# Reading the interface between a minibinder and a DUF3168 protein

The target is a DUF3168 domain-containing protein.

Target sequence: MVLAVERLLEELKARFDVPVFTKVPRYEAPGLFIRVDAGEPRASTVVSEDTLMAVQVYGGDLDETITLIGRLRQYLMDECYRVNPHIVWWREEAGPHEFPDPDTDTHTRYQLTGVLTTTLDLPA

Starting binder sequence: SRRRRMTRLYRRVVNFFKLFKLGKSRGLLNRDVARQFRDILNDIVGEDPELVDEDLLKIIEDFRSQIEEAENA

All structures and binding outcomes here are computed predictions, not measurements.

## Helix 1 and the target's strands

Is the R12K, R26K mutant expected to keep, gain or lose binding? In binder helix 1, Arg12 lies against the target's Trp89 and near its Arg91, while Arg26 hydrogen-bonds to the target backbone at Leu122 and Pro123.

It is predicted to gain binding and becomes the running best. Lys12 still meets Trp89, Lys26 rests against Leu122, and binder Asn15 adds a hydrogen bond to the backbone of target Tyr81. Less repulsion from Arg91 may help, though neither swap can be credited alone.

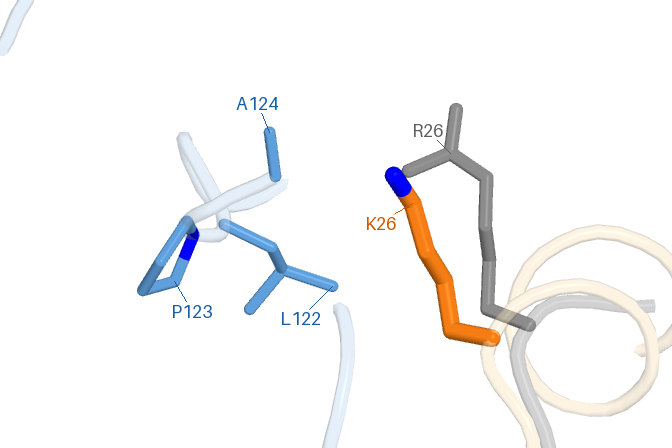
R26K, with the old side chain in gray, the new one in orange, and target Leu122, Pro123 and Ala124 in blue. In every panel, a dashed line is a polar contact in that particular model; the text goes by what most predictions agree on, which may be fewer bonds.

With K12I, which replaces the lysine lying against target Trp89, does the modelled binder become less sticky?

Yes, it is predicted to be far less sticky. Ile12 still touches Trp89, but binder Gln36 loses its contacts with target Ser44 and Thr45. A side chain that branches close to the backbone may shift how the binder sits.

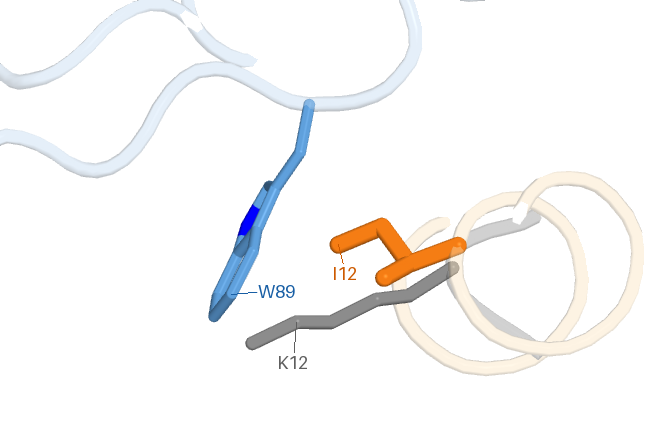
K12I beside target Trp89.

Binder Asn15, in helix 1, hydrogen-bonds to the target backbone at Tyr81 and Val88 and also leans on Val88. Is predicted binding preserved, improved or reduced following N15M?

It is greatly reduced, and the prediction yields no reliable placement of the binder. Methionine has no amide to pair with those backbone groups, which probably explains the loss.

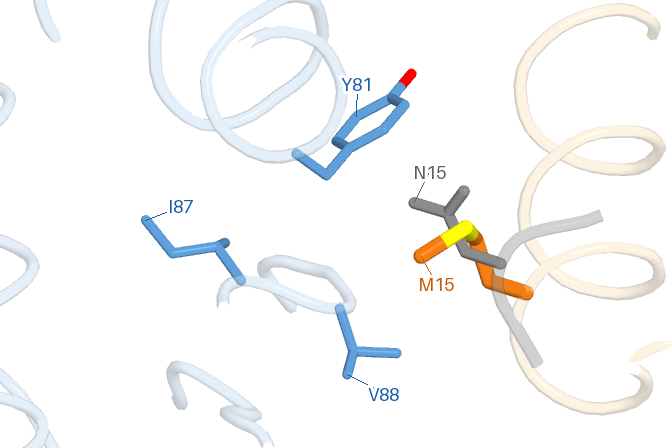
N15M with target Tyr81, Ile87 and Val88.

Would you expect R11Q with F16M to loosen the binder's hold? In helix 1, Arg11 touches the target's Tyr81 and like-charged Arg82, and Phe16 covers the target's Val88 and Trp89.

Yes, the predicted hold loosens sharply, leaving the bound arrangement uncertain. Losing the ring over Val88 is a plausible cause, but its effect cannot be separated from that of R11Q.

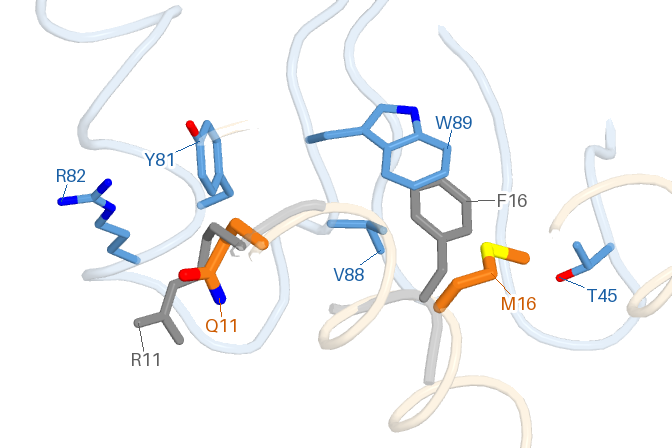
R11Q and F16M among target Thr45, Tyr81, Arg82, Val88 and Trp89.

## The binder's loop and helix 2

Binder Leu28, in the loop, touches target Val46. Gln36, in helix 2, hydrogen-bonds to the backbone of target Ser44 and rests on Thr45. Do L28F and Q36F together tend to improve or spoil predicted binding?

They spoil it badly, and no dependable complex is modelled. Two rings may be too bulky here, and phenylalanine cannot supply glutamine's side-chain hydrogen bond.

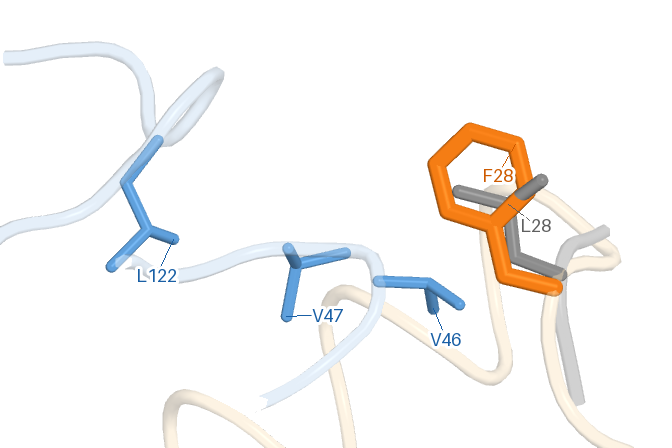
L28F near target Val46, Val47 and Leu122.

Is the K12R, F37L mutant expected to keep, gain or lose binding? Binder Lys12 contacts target Trp89, and Phe37, in helix 2, lies over target Thr45.

It is expected to lose a great deal, and its new contacts cannot be assigned. Since the starting design accommodates Arg12, suspicion falls on the smaller Leu37 covering Thr45 poorly, though that swap is not isolated.

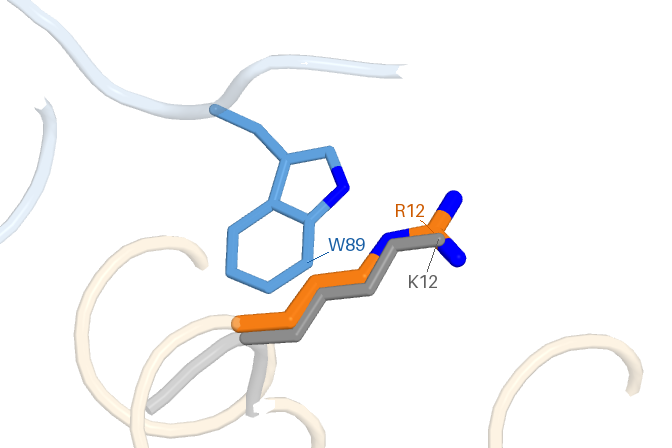
K12R beside target Trp89, with the mutant superimposed on the earlier design.

Binder Ile40, in helix 2, only grazes target Thr45. With I40L, does the modelled binder become less sticky?

Yes, it is predicted to be less sticky. Leu40 makes the same glancing contact, but binder Gln36 lets go of target Ser44 and Thr45, and binder Arg11 no longer rests on target Arg82. Side-chain shape at position 40 may help seat the helices.

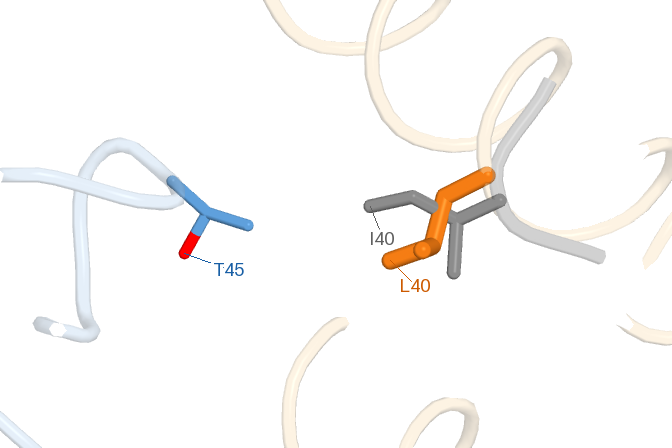
I40L next to target Thr45.

## The middle of helix 1

Is predicted binding preserved, improved or reduced following K12H, a swap of the lysine that lies along target Trp89?

It is roughly preserved in the prediction, and the running best keeps Lys12. His12 touches Trp89 and hydrogen-bonds to it, and binder Arg8 also reaches that ring, but binder Asn15 loses its bond to target Tyr81. The gains and the loss may cancel.

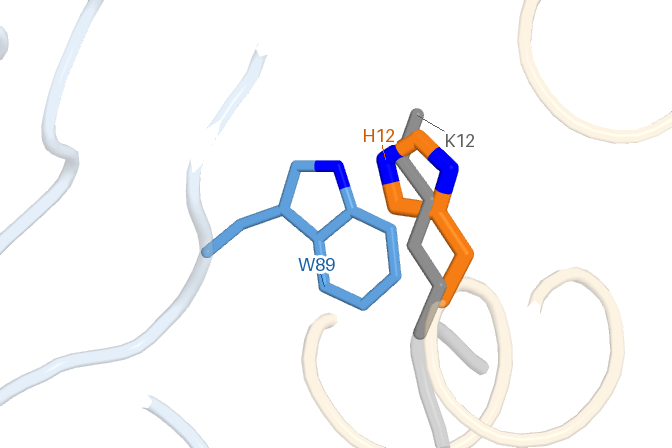
K12H beside target Trp89.

Would you expect K12T with L19S to loosen the hold? Binder Lys12 meets target Trp89, while Leu19 nestles among the target's Val47, Ser48 and Val88.

Yes, the computed hold is far looser, with no trustworthy bound structure. Serine is probably too small and polar to fill the space between the valines. Threonine, branched like isoleucine, may add its own cost at position 12.

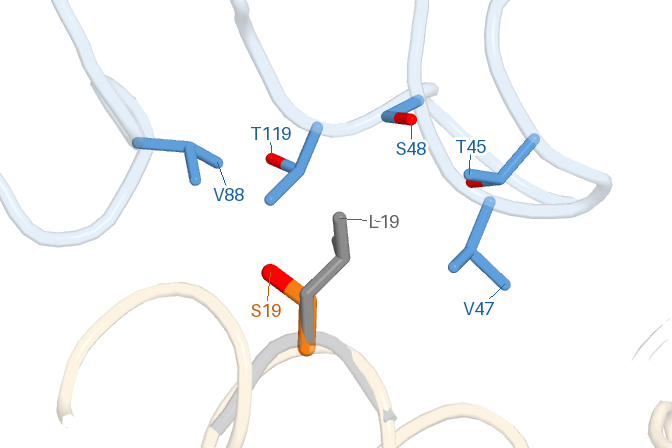
L19S overlaid on the earlier design, with target Thr45, Val47, Ser48, Val88 and Thr119.

Binder Phe16 sits against target Val88 and Trp89. Does F16Y, which adds a hydroxyl to its ring, tend to improve or spoil predicted binding?

It improves predicted binding, and F16Y joins R12K and R26K in the running best. Tyr16 keeps the Val88 contact, loses the one with Trp89 and shows no new hydrogen bond to the target. The contacts do not explain the gain.

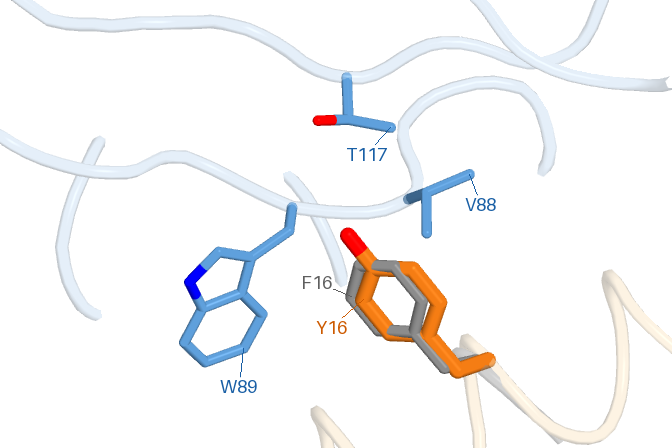
F16Y with target Val88, Trp89 and Thr117.

## Around the target's Trp89, Thr45 and Val47

Is the K12M, F37L mutant expected to keep, gain or lose binding? The binder's lysine touches target Trp89, and its phenylalanine touches target Thr45.

A large loss is expected, and the binder finds no convincing position on the target. Both mutants carrying Leu37 fare this way, suggesting that the ring matters, although each also changes position 12.

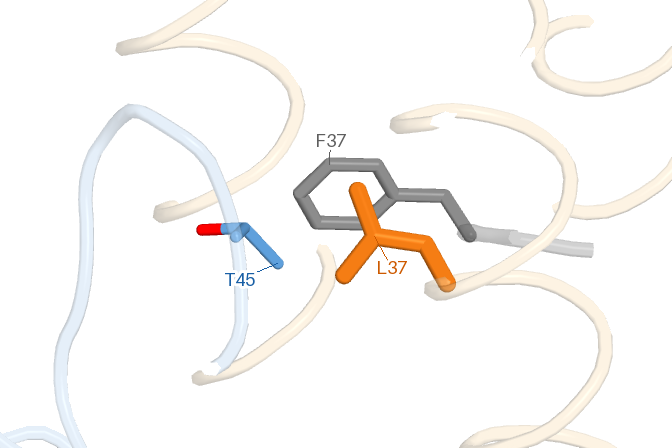
F37L next to target Thr45.

Binder Gly23, late in helix 1, hardly reaches target Val47, while Lys12 rests on target Trp89. With K12R and G23A, does the modelled binder become less sticky?

No, it is predicted to be about equally sticky, and the running best is unchanged. Arg12 maintains the Trp89 contact, and the methyl group of Ala23 settles against Val47. The swaps may each be neutral, or they may offset one another.

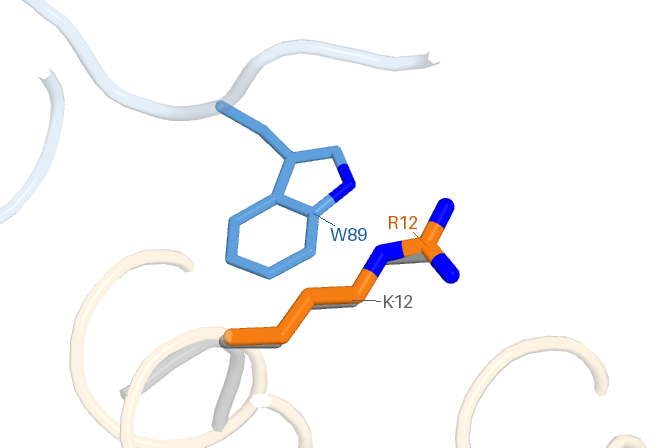
K12R beside target Trp89.

Is predicted binding preserved, improved or reduced following K12M and K26F? In the running best, Lys12 contacts target Trp89, and Lys26 just brushes target Ala124.

Predicted binding is greatly reduced. Met12 stays on Trp89 and Phe26 lies against target Leu122 and Pro123, but binder Arg4 loses its salt bridge to target Asp78, and binder Asn15 no longer leans on target Val88. The added nonpolar contact may come at the price of a poorer fit elsewhere.

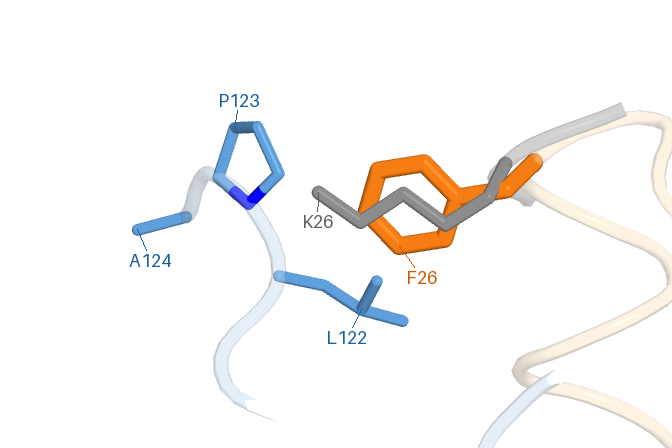
K26F with target Leu122, Pro123 and Ala124.

Would you expect K12W, which puts a large ring in place of the lysine touching target Trp89, to loosen the hold?

Yes, the predicted hold loosens greatly. Trp12 meets Trp89, and binder Tyr16 gains a hydrogen bond to target Thr117. However, binder Asn15 loses its bond to target Tyr81, and binder Leu22 leaves target Thr119. His12 gives up the same Asn15 bond without a penalty, so tryptophan's bulk is a likelier cause than that bond alone.

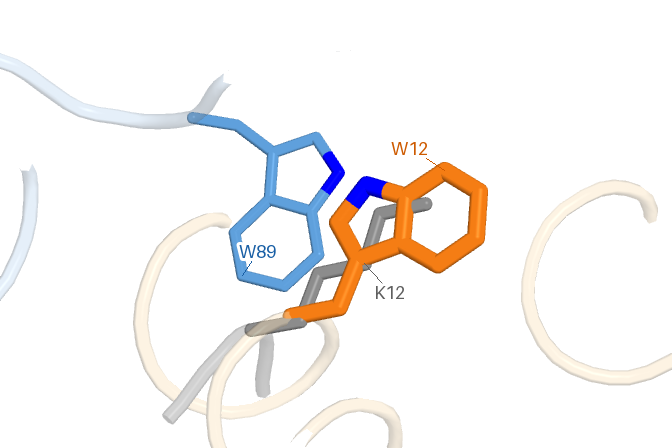
K12W beside target Trp89.

Binder Gly23 lies just within reach of target Val47, and Leu28 rests against target Val46. Do G23D and L28Y together tend to improve or spoil predicted binding?

They spoil it severely, and the modelled complex is too uncertain to read. Aspartate would bring a charge up to a nonpolar valine, and a ring at position 28 may crowd the target's loop, as it may with L28F. Either could be responsible.

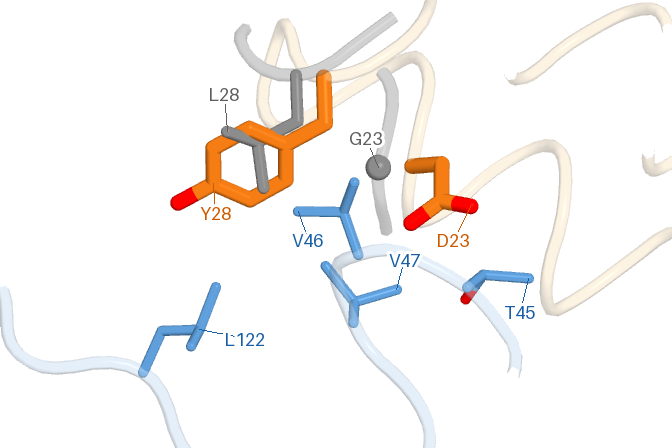
L28Y and G23D with target Thr45, Val46, Val47 and Leu122.

## The target's helix and nearby strands

Binder Arg8, early in helix 1, forms a salt bridge with target Asp78, hydrogen-bonds to the backbone of Met77, and touches both Met77 and Trp89. Binder Lys12 also touches Trp89. Is the R8F, K12L mutant expected to keep, gain or lose binding?

It is expected to lose heavily, with no credible docking. Phenylalanine can replace neither of arginine's polar interactions, and a nonpolar residue at position 12 may deepen the loss.

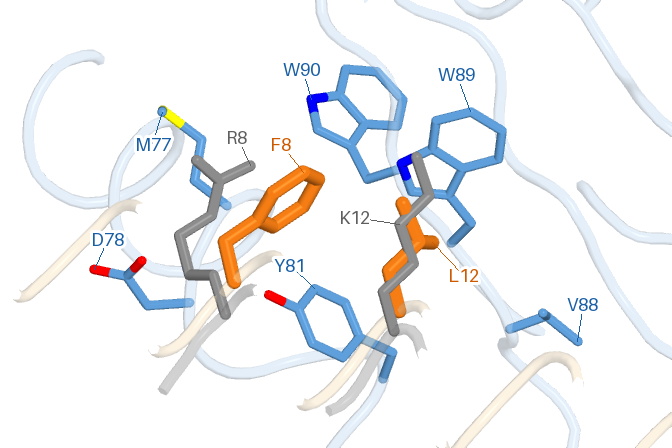
R8F and K12L among target Met77, Asp78, Tyr81, Val88, Trp89 and Trp90.

With K12R and Q36N, does the modelled binder become less sticky? Lys12 lies on target Trp89, while Gln36 bonds to the backbone of target Ser44 and touches Thr45.

Yes, it is predicted to be less sticky. Asn36 keeps the Ser44 bond but loses Thr45. Arg12 touches Trp89 and comes close to target Arg91, and binder Asn15 stops leaning on target Val88. Both shorter reach and charge repulsion could contribute.

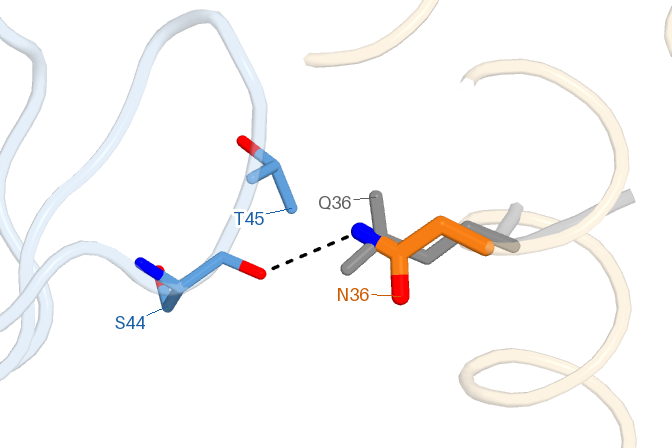
Q36N with target Ser44 and Thr45.

Binder Arg11 lies against target Tyr81 and Arg82, close to the latter's positive charge, and Gly23 skims target Val47. Is predicted binding preserved, improved or reduced following R11Y and G23A?

Predicted binding is improved, and both swaps enter the running best. Tyr11 contacts Tyr81 and Arg82 without the like charge, and Ala23 fits against Val47. Relief of repulsion and snugger nonpolar contact are both plausible reasons, but neither swap is tested alone.

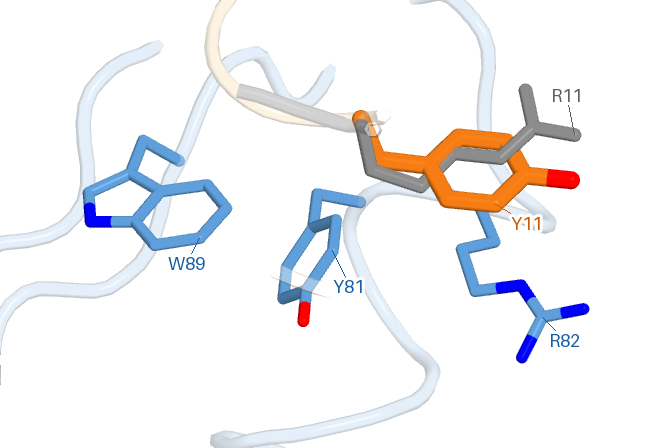
R11Y with target Tyr81, Arg82 and Trp89.

With Tyr11 now beside it, binder Lys12 still rests on target Trp89. Would you expect K12I to loosen the hold in this setting?

Yes, the predicted hold is again far looser, so Lys12 stays. Ile12 touches Trp89, and binder Arg8, Tyr16 and Leu19 gain contacts with target Met77, Trp89 and Thr119 respectively, while binder Leu22 loses Thr119. These contacts do not account for the drop, but its recurrence suggests that isoleucine itself suits this helical position poorly.

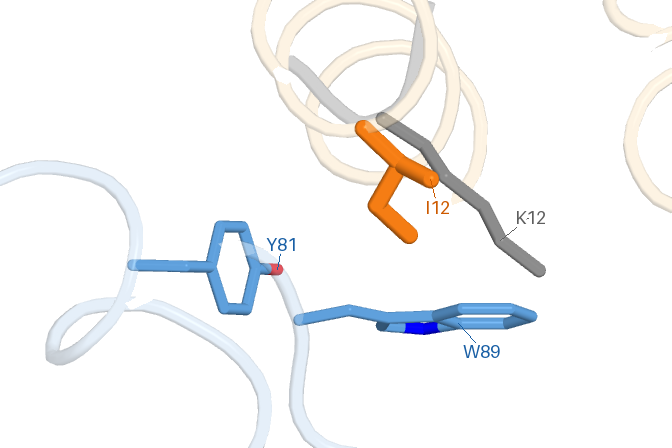
K12I near target Tyr81 and Trp89.

## The whole interface

The best design overall carries R11Y, R12K, F16Y, G23A and R26K. It is predicted to bind far better than the starting design, and its interface is modelled with confidence.

Final binder sequence: SRRRRMTRLYYKVVNYFKLFKLAKSKGLLNRDVARQFRDILNDIVGEDPELVDEDLLKIIEDFRSQIEEAENA

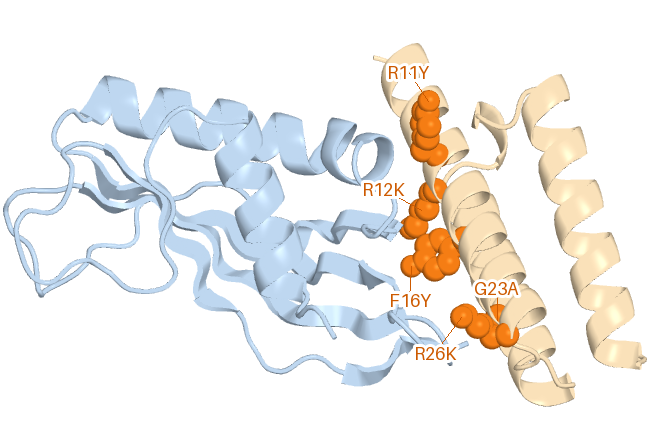
The final complex, with the target in pale blue, the binder in pale orange, and side chains that differ from the start as orange spheres.

The predictions favor a binder whose helix 1 carries most of the interface. Positive Arg4 and Arg8 pair with target Asp78, an uncharged ring at position 11 lies against target Tyr81 and Arg82, and the amide of Asn15 bonds to the target backbone. Position 12, against target Trp89, favors lysine or histidine, with arginine tolerated in one pairing. Tyrosine is preferred to phenylalanine at position 16, over target Val88.

Around the target's Val46 and Val47, the favored design uses aliphatic side chains: Leu19, Leu22, Ala23, Leu28 and Val33. Its Gln36 and Phe37 cover target Thr45, with Gln36 also bonding to Ser44, and its Lys26 reaches the backbone of target Leu122.

Single swaps argue against isoleucine or tryptophan at binder position 12, methionine at 15 and leucine at 40. Paired swaps argue, less firmly, against removing the charge at 8, shrinking 19, 36 or 37, losing the ring at 16, placing aspartate at 23, or adding rings at 26, 28 or 36. Extra contacts alone do not ensure better predicted binding to this target.